# Redesigning an antibody Fv against DNA-damage-inducible protein I

The target is DNA-damage-inducible protein I from Enterobacterales: MRVEISIAKEKFSKLPSKAPAALQAEMERRLSKEYQDVEVIVKPAGSDGLSVLRTVNKDSAKKNVENVLKETWESADDWFF

The starting Fv, numbered sequentially along each chain: VH: EVQLQQSGPELVKPGASVKVSCKASGYTSSLYGIYWVKQSHGKSLEWIGYIFIAISDTSYNQKFKGKATLTVDKSSSTAFMHLNSLTSEDSAVYYCARLDMFSPNRMDYWGQGTSVTVSS VL: DIVLTQSPASLAVSLGQRATISCKASQSVIRRGNNFMNWYQQKPGQPPKLLIYAASNLHSAIPARFSGSGSGTDFTLNIHPVQEEDAATYYCQQILRRRVTFGGGTKLEIK

Here is the predicted structure of the unmutated complex.
Amino acid sequence: MRVEISIAKEKFSKLPSKAPAALQAEMERRLSKEYQDVEVIVKPAGSDGLSVLRTVNKDSAKKNVENVLKETWESADDWFF
Amino acid sequence: EVQLQQSGPELVKPGASVKVSCKASGYTSSLYGIYWVKQSHGKSLEWIGYIFIAISDTSYNQKFKGKATLTVDKSSSTAFMHLNSLTSEDSAVYYCARLDMFSPNRMDYWGQGTSVTVSS
Amino acid sequence: DIVLTQSPASLAVSLGQRATISCKASQSVIRRGNNFMNWYQQKPGQPPKLLIYAASNLHSAIPARFSGSGSGTDFTLNIHPVQEEDAATYYCQQILRRRVTFGGGTKLEIK
């Protein structure tokens, strides 16, 4: 499974320097409980976005990734400081 | 600079509904929540709920479940709060505020407030 | 929910003196060594303005005469020296795990 979290280029350059790697690591940790060979990439792009690649049943996988992103948001006081 | 611009004041009758908007401008990502806060005249601030913009997911204060509905239009970067079945107890100033995923312990951007007055 | 109790409800302080405002939480607001307690200033007709975050960190562009202290359940906002523009209502706020509660507020008047 490959998850791409795209952030608009002008916004990406203003993130805390550790933020992309921390989000990647936390999302990989959570998704690896259910999926194999998980890679999460937080990257600059033309616009904000979320895509799920290299998986069967992409609609179901995208909903699961969205739920994990929700949990990651709700628990940010546990993993980002 | 991030700015939150709210819609103008509302004067409405009991039993009506109102929809308050909160437009985010300036630099933003989708990795943030828009929080809604009520302040009745002469009283403290009370949290209503939030919407996490990235996936349009909502969480509510139990007191406001059934009263408030939070939505977002991502294309315009505008969050909305819908209040139904208005009574005089709903007369207040309503604020939106931003909580960024990467600044998890602070709300550093607030809208200017929207006054809602419910009168017969 | 975590209840925040501010004291006093109001105080009047002479220009140049120290104002001290207390906030007590019904439960600890510490997570991973961080206190999820903030302080806001609100003037009439304006939104709340963030002063202090994580108990003791001064927010950008806030004067150094504002300071916060405390940990766990007991927190203090200090203003020294008090200036005329500090006449406002002050609120503590906890934000642990995205759930928010506010203190009842403390009105500061300048004598």
């Amino acid at each position: 499974m490959r998850v791409e979290i795209s952030i608009a280029k002008e916004k990406f350059s203003k993130l805390p320097s550790k933020a992309p790697a921390a989000l990647q690591a936390e999302m990989e940790r959570r998704l690896s409980k259910e999926y194999q060979d998980v890679e999460v990439i937080v990257k600059p792009a033309g616009s904000d976005g979320l895509s799920v690649l290299r998986t069967v049943n992409k609609d179901s996988a995208k909903k699961n990734v969205e739920n994990v992103l929700k949990e990651t948001w709700e628990s940010a006081d546990d993993w980002f400081f | 600079e991030v700015q939150l611009q709210q819609s103008g004041p509302e004067l409405v009758k009991p039993g009506a509904s109102v929809k308050v908007s909160c437009k985010a401008s300036g630099y933003t990502s989708s990795l943030y929540g828009i929080y809604w806060v009520k302040q009745s005249h002469g009283k403290s601030l009370e949290w209503i709920g939030y919407i996490f913009i990235a996936i349009s997911d909502t969480s509510y204060n139990q007191k406001f479940k059934g009263k408030a509905t939070l939505t977002v239009d991502k294309s315009s970067s505008t969050a909305f709060m819908h209040l139904n079945s208005l009574t005089s107890e709903d007369s207040a100033v309503y604020y939106c505020a931003r909580l960024d995923m990467f600044s998890p312990n602070r709300m550093d951007y607030w809208g200017q407030g929207t006054s809602v007055t419910v009168s017969s | 929910d975590i209840v925040l109790t501010q004291s006093p409800a109001s105080l009047a302080v002479s220009l140049g003196q120290r104002a001290t405002i207390s906030c007590k939480a019904s439960q600890s607001v510490i997570r991973r060594g961080n206190n999820f307690m903030n302080w806001y200033q609100q003037k009439p007709g304006q939104p709340p303005k963030l002063l202090i975050y994580a108990a003791s960190n001064l927010h950008s562009a806030i004067p150094a005469r504002f300071s916060g202290s405390g940990s766990g359940t007991d927190f203090t906002l200090n203003i020294h020296p008090v200036q005329e523009e500090d006449a406002a209502t002050y609120y503590c706020q906890q934000i642990l795990r995205r759930r928010v509660t506010f203190g009842g507020g403390t009105k500061l008047e300048i004598k």

All structures and binding outcomes here are computational predictions, not experimental measurements.

## Heavy-chain S30D and Y50L

Per the model, heavy-chain S30D and Y50L probably lower affinity sharply relative to the starting design, our first reference.

In the reference, Ser30 in CDR-H1 makes a backbone hydrogen bond to target Asp48, while Tyr50 in CDR-H2 lies against target Trp73 and hydrogen-bonds to it. The model cannot place the new design reliably, so explanations rest on chemistry alone: aspartate may repel Asp48, and leucine offers neither ring nor hydroxyl. Both replacements are dropped.

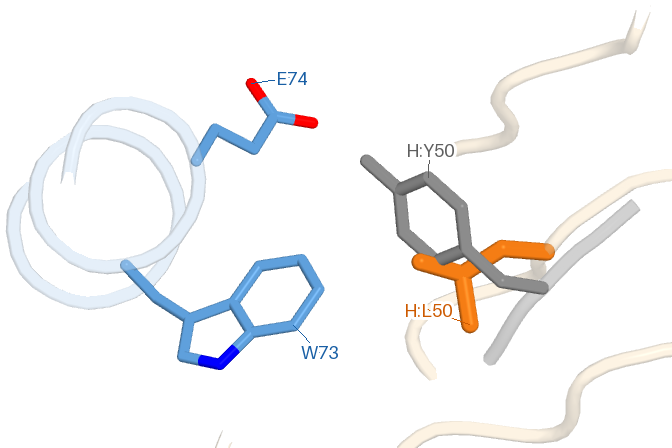
Heavy-chain Y50L with target Trp73 and Glu74, showing the old side chain in gray, the new one in orange and target residues in blue. These views use one predicted model apiece and draw its polar contacts as dashes; the text goes by what most predictions agree on, which may be fewer bonds.

## Heavy-chain A54F and M101F

Predicted binding after heavy-chain A54F and M101F is reduced, and the reference stands.

Ala54 in CDR-H2 only grazes target Leu69, whereas phenylalanine reaches target Ile5, Asp48, Gly49 and Leu69. In CDR-H3, Met101 nestles against target Leu23, Thr72, Trp73 and Trp79, but Phe101 keeps only the tryptophans. Heavy-chain Thr28 also loses its backbone hydrogen bond to target Lys11. With gains and losses mixed, the contacts do not explain the decline.

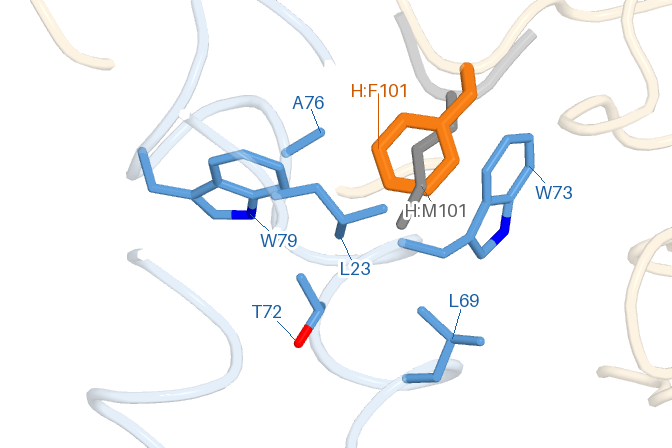
Heavy-chain M101F with target Leu23, Leu69, Thr72, Trp73, Ala76 and Trp79.

## Heavy-chain S29D and light-chain R32W

As a result of heavy-chain S29D and light-chain R32W, much of the predicted affinity is lost.

Ser29 in CDR-H1 sits at the fringe of target Ile7, Lys11 and Asp48, and aspartate puts a negative charge beside that last acid. Arg32 in CDR-L1 rests on target Asp78 and Phe81 and hydrogen-bonds to the Asp78 backbone. Trp32 instead meets target Pro16, Trp73, Ala76 and Phe80, with the antibody docked differently. Charge repulsion or the lost arginine could upset the original fit, and neither replacement is kept.

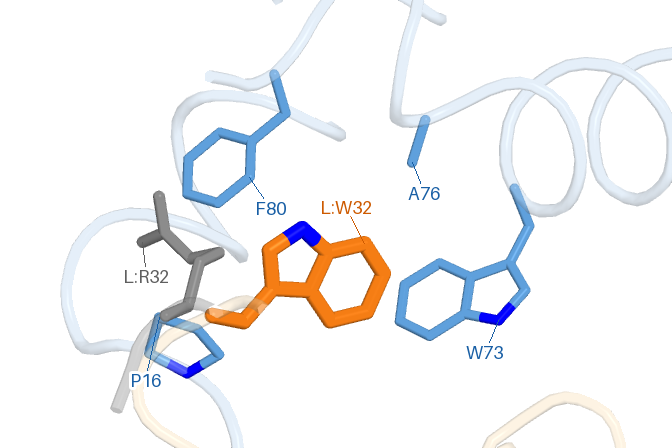
Light-chain R32W with target Pro16, Trp73, Ala76 and Phe80, the old binder overlaid on the new pose.

## Heavy-chain D57Y and M101F

With heavy-chain D57Y and M101F, predicted affinity increases, and this design becomes the reference.

Asp57 in CDR-H2 forms a salt bridge with target Lys70 but sits close to the like charge of target Glu74. Tyrosine gives up the bridge, lies against both residues and hydrogen-bonds to Glu74. Phe101 contacts target Thr72, Trp73 and Trp79, missing methionine's contact with Leu23. Since M101F also appeared in a poorer design, relief of repulsion at position 57 is an appealing explanation, though neither replacement is tested alone.

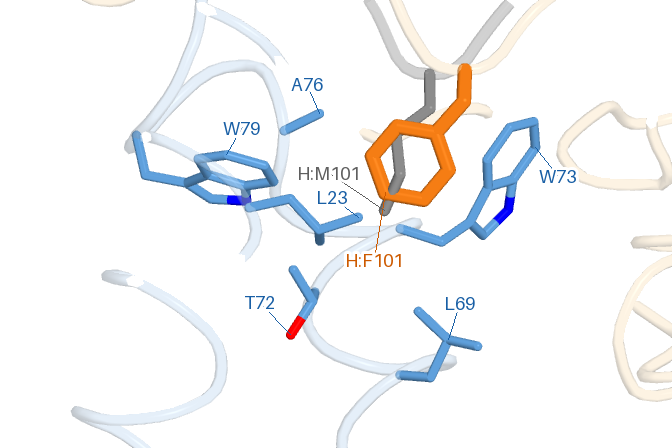
Heavy-chain M101F with target Leu23, Leu69, Thr72, Trp73, Ala76 and Trp79.

## Heavy-chain I55L and S103D

In the variant with heavy-chain I55L and S103D, modelled recognition of the target is poorer, so both are set aside.

Ile55 in CDR-H2 leans on target Glu66 and Lys70, and leucine adds Leu69. Ser103 in CDR-H3 brushes target Phe81, while aspartate finds no stable partner. Elsewhere, heavy-chain Phe52 leaves target Leu69 and heavy-chain Phe102 leaves target Pro16. Those shifts, or extra negative charge near the target's acidic tail, may outweigh the added packing.

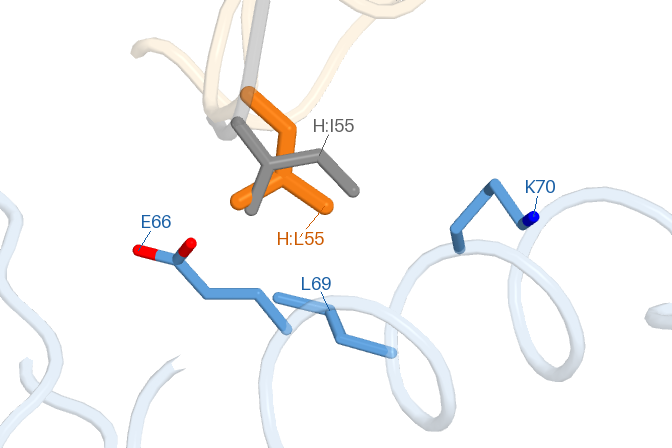
Heavy-chain I55L with target Glu66, Leu69 and Lys70.

## Heavy-chain S30T and A54F

If you make heavy-chain S30T and A54F, predicted binding goes up, giving a new reference.

Thr30 keeps serine's backbone hydrogen bond to target Asp48 and adds a side-chain bond, and neighboring heavy-chain Ser29 now bonds to Asp48 too. Phe54 covers target Asp48 and Leu69, which alanine scarcely reached. Hydroxyls around the acid, with a ring alongside, plausibly suit this partly polar patch. A54F appeared earlier in a weaker design, so its value may depend on the accompanying residues.

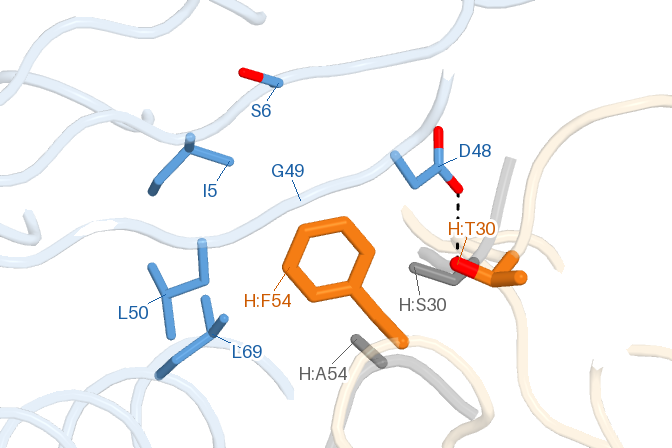
Heavy-chain A54F and S30T with target Ile5, Ser6, Asp48, Gly49, Leu50 and Leu69.

## Heavy-chain Y57F and S103E

Per the model, heavy-chain Y57F and S103E probably weaken binding greatly, leaving the reference unchanged.

Phe57 keeps tyrosine's contact with target Lys70 and adds Trp73. It lacks the hydroxyl, although Tyr57 shows no bond to target Glu74 in this reference either. Glu103, like serine, only skims target Phe81. Heavy-chain Ile55 slips off target Lys70, and heavy-chain Phe102 off target Trp79. An acid at 103 again accompanies a decline, but the contacts do not account for its size.

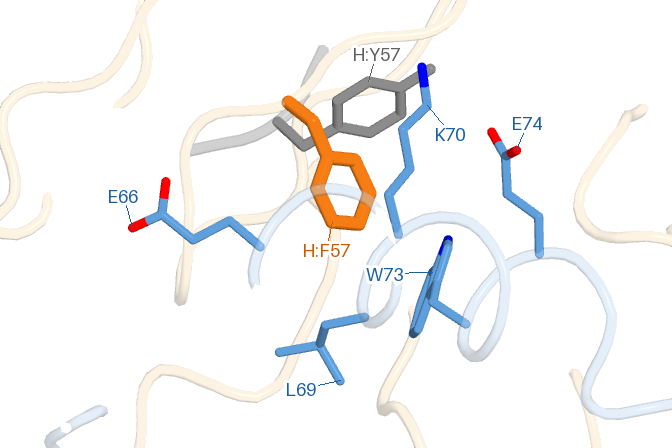
Heavy-chain Y57F with target Glu66, Leu69, Lys70, Trp73 and Glu74.

## Heavy-chain Y57L and light-chain L96V

After heavy-chain Y57L and light-chain L96V, computed binding is reduced, and neither is carried forward.

Leu57 retains tyrosine's contact with target Lys70 and picks up Glu66. In CDR-L3, leucine and valine at 96 both make only glancing contact with target Asp77. Heavy-chain Phe102 again loses target Trp79. Tyrosine's polar-tipped ring may suit this charged helix face better than a purely hydrophobic group, though L96V could also contribute.

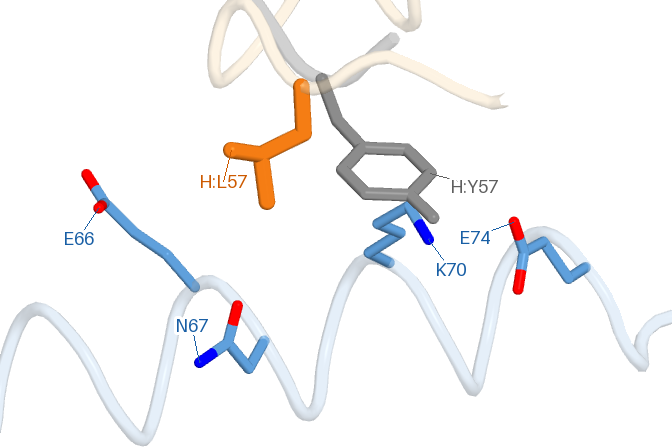
Heavy-chain Y57L with target Glu66, Asn67, Lys70 and Glu74.

## Heavy-chain F54V and S103K

Heavy-chain F54V and S103K cost a great deal of predicted affinity, so the reference stays.

Valine gives up Phe54's packing on target Asp48 and hardly reaches Leu69. Heavy-chain Thr30 loses its side-chain bond to Asp48 as well, suggesting that the ring helps organize this patch. Lys103 lacks even serine's faint contact with target Phe81, and adjacent heavy-chain Phe102 loses target Pro16 and Trp79. Both signs of charge at 103 now accompany declines, so repulsion from target acids is an incomplete explanation; disturbing the CDR-H3 tip could fit both.

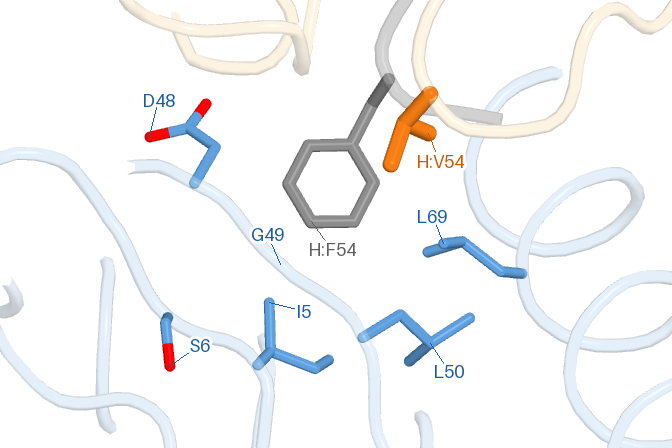
Heavy-chain F54V with target Ile5, Ser6, Asp48, Gly49, Leu50 and Leu69.

## Heavy-chain S29R and light-chain R97M

As a result of heavy-chain S29R and light-chain R97M, predicted affinity decreases steeply, and both are discarded.

Ser29 touches target Lys11 and hydrogen-bonds to Asp48. Arginine engages neither firmly, and heavy-chain Thr30 loses its backbone bond to Asp48. In CDR-L3, Met97 preserves arginine's contact with target Ser75 and backbone bond to Asp77, and lies against Asp77 and Asp78. It cannot keep the salt bridge to Asp78, however, so polar interactions are lost in both chains, a likely source of the drop.

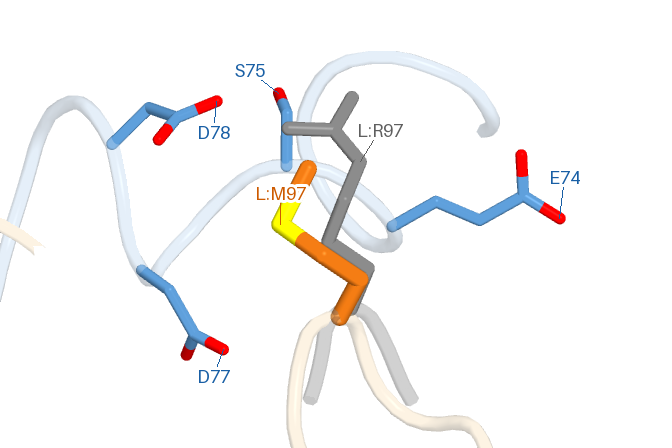
Light-chain R97M with target Glu74, Ser75, Asp77 and Asp78.

## Heavy-chain S29R and light-chain R32H

In the variant with heavy-chain S29R and light-chain R32H, modelled recognition is far poorer, and the reference holds.

Arg29 again forfeits serine's bond to target Asp48, only grazing target Glu10, Lys11 and Lys14. Arg32 contacts target Asp78 and Trp79 and bonds to the Phe81 backbone. The shorter, mostly neutral histidine bonds to the Asp78 backbone and contacts Asp78 and Phe81. Heavy-chain Tyr50 also loses its bond to target Trp73, and heavy-chain Asp100 its salt bridge to target Lys11. S29R is a shared suspect in this decline and the previous one, but is never isolated.

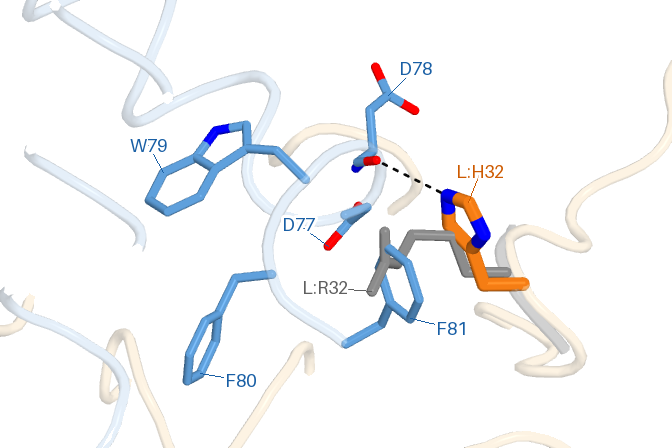
Light-chain R32H with target Asp77, Asp78, Trp79, Phe80 and Phe81.

## Heavy-chain L99Q and D100E

If you make heavy-chain L99Q and D100E, expected binding goes up, and this design takes over as the reference.

Both sit in CDR-H3. Gln99 largely gives up leucine's packing on target Trp73, while Glu100 preserves aspartate's salt bridge to target Lys11. Heavy-chain Phe101 gains target Leu23 and Leu69, and heavy-chain Tyr27 gains target Lys11, though light-chain Arg32 and Asn34 lose bonds to the target's Phe81 backbone. The longer acid may let the loop settle better, but Phe101 makes the same gains in some weaker designs, so the cause remains uncertain.

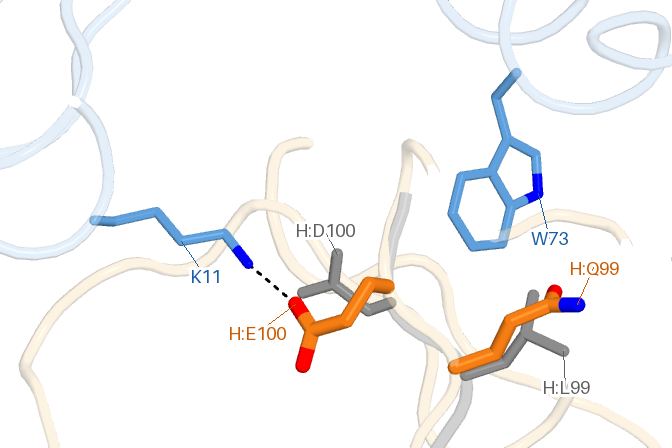
Heavy-chain D100E and L99Q with target Lys11 and Trp73.

## Heavy-chain F52W and light-chain R97Q

Per the model, heavy-chain F52W and light-chain R97Q probably lower affinity by a wide margin, and neither is retained.

In CDR-H2, tryptophan extends Phe52's contact with target Trp73 to Leu69 and Lys70, but heavy-chain Tyr50 loses its bond to Trp73, perhaps through crowding. Gln97 touches target Asp77 and makes a backbone bond to it, yet surrenders arginine's salt bridges to Asp77 and Asp78. As with methionine, a neutral side chain seems a poor match for these acids.

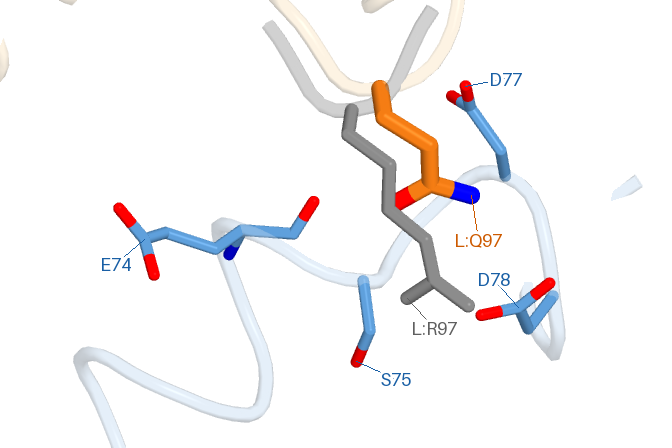
Light-chain R97Q with target Glu74, Ser75, Asp77 and Asp78.

## Heavy-chain F52I and Y57W

Predicted binding after heavy-chain F52I and Y57W is greatly reduced, so the reference remains.

Ile52 keeps phenylalanine's contact with target Trp73 and adds Lys70. Trp57 lies against target Asn67 and Lys70, abandoning the packing and hydrogen bond that Tyr57 makes with Glu74 in this reference. Heavy-chain Tyr50 again loses its bond to Trp73. Both larger and smaller residues at 52 accompany that loss, suggesting that shape matters here more than bulk.

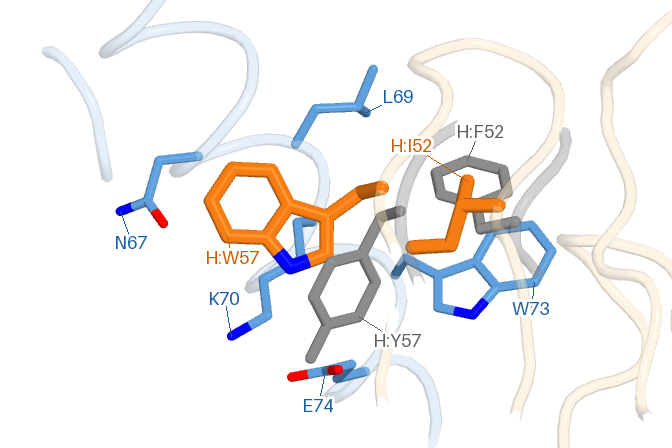
Heavy-chain Y57W and F52I with target Asn67, Leu69, Lys70, Trp73 and Glu74.

## Heavy-chain Y27L and I55K

With heavy-chain Y27L and I55K, much of the computed affinity is lost, and both are dropped.

Tyr27 in CDR-H1 rests on target Glu10 and Lys11, whereas leucine makes no lasting contact. Lys55 gains a salt bridge to target Glu66 but loses isoleucine's packing on Lys70. Salt bridges also vanish between heavy-chain Glu100 and target Lys11, and between light-chain Arg31 and target Asp77. The new charge pair apparently cannot offset these losses.

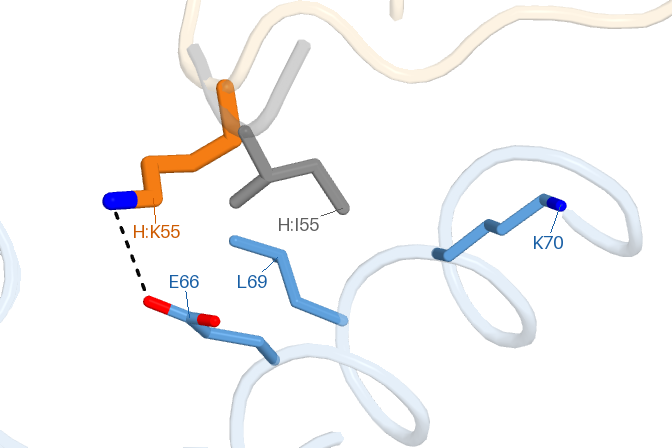
Heavy-chain I55K with target Glu66, Leu69 and Lys70.

## The final design

The best design carries heavy-chain S30T, A54F, D57Y, L99Q, D100E and M101F, with the light chain unchanged. Its interface is modelled confidently, and it is predicted to bind far better than the starting Fv.

Its sequence: VH: EVQLQQSGPELVKPGASVKVSCKASGYTSTLYGIYWVKQSHGKSLEWIGYIFIFISYTSYNQKFKGKATLTVDKSSSTAFMHLNSLTSEDSAVYYCARQEFFSPNRMDYWGQGTSVTVSS VL: DIVLTQSPASLAVSLGQRATISCKASQSVIRRGNNFMNWYQQKPGQPPKLLIYAASNLHSAIPARFSGSGSGTDFTLNIHPVQEEDAATYYCQQILRRRVTFGGGTKLEIK

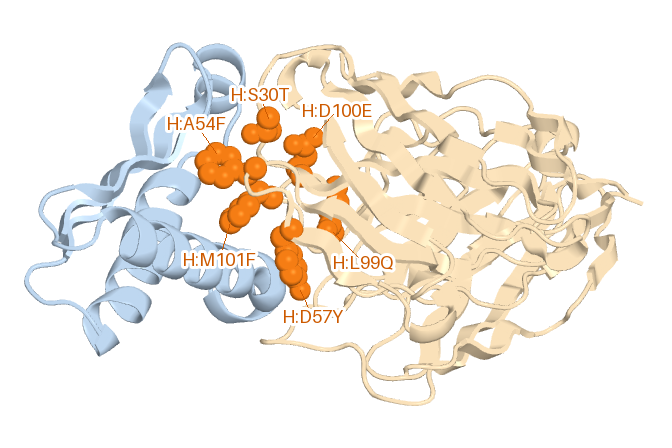
The final complex, with the target in pale blue, the binder in pale orange and side chains that differ from the start as orange spheres.

## What this target wants from a binder

The predictions favor an aromatic center. Heavy-chain Phe101 and Phe102 cover a hydrophobic patch that includes target Leu15, Leu23, Leu69, Trp79 and Phe80, while heavy-chain Tyr50 and Phe52 hold target Trp73. Heavy-chain Ile55 and Tyr57 rest on target Lys70, with the tyrosine hydroxyl available to Glu74.

Around target Asp48, the model prefers small hydroxyl side chains at heavy-chain 29 and 30, with phenylalanine at 54. Target Lys11 pairs with an acid at heavy-chain 100 and the ring of heavy-chain Tyr27. The acidic stretch at target Asp77 and Asp78 is met by light-chain arginines at 31, 32 and 97.

The predictions disfavor charges at heavy-chain 29 or 103, an acid at heavy-chain 30, reshaping the heavy-chain aromatics at 27, 50, 52 and 57, and removing light-chain Arg32 or Arg97. Because every replacement comes paired with another, these preferences are inferences, firmest where several variants agree.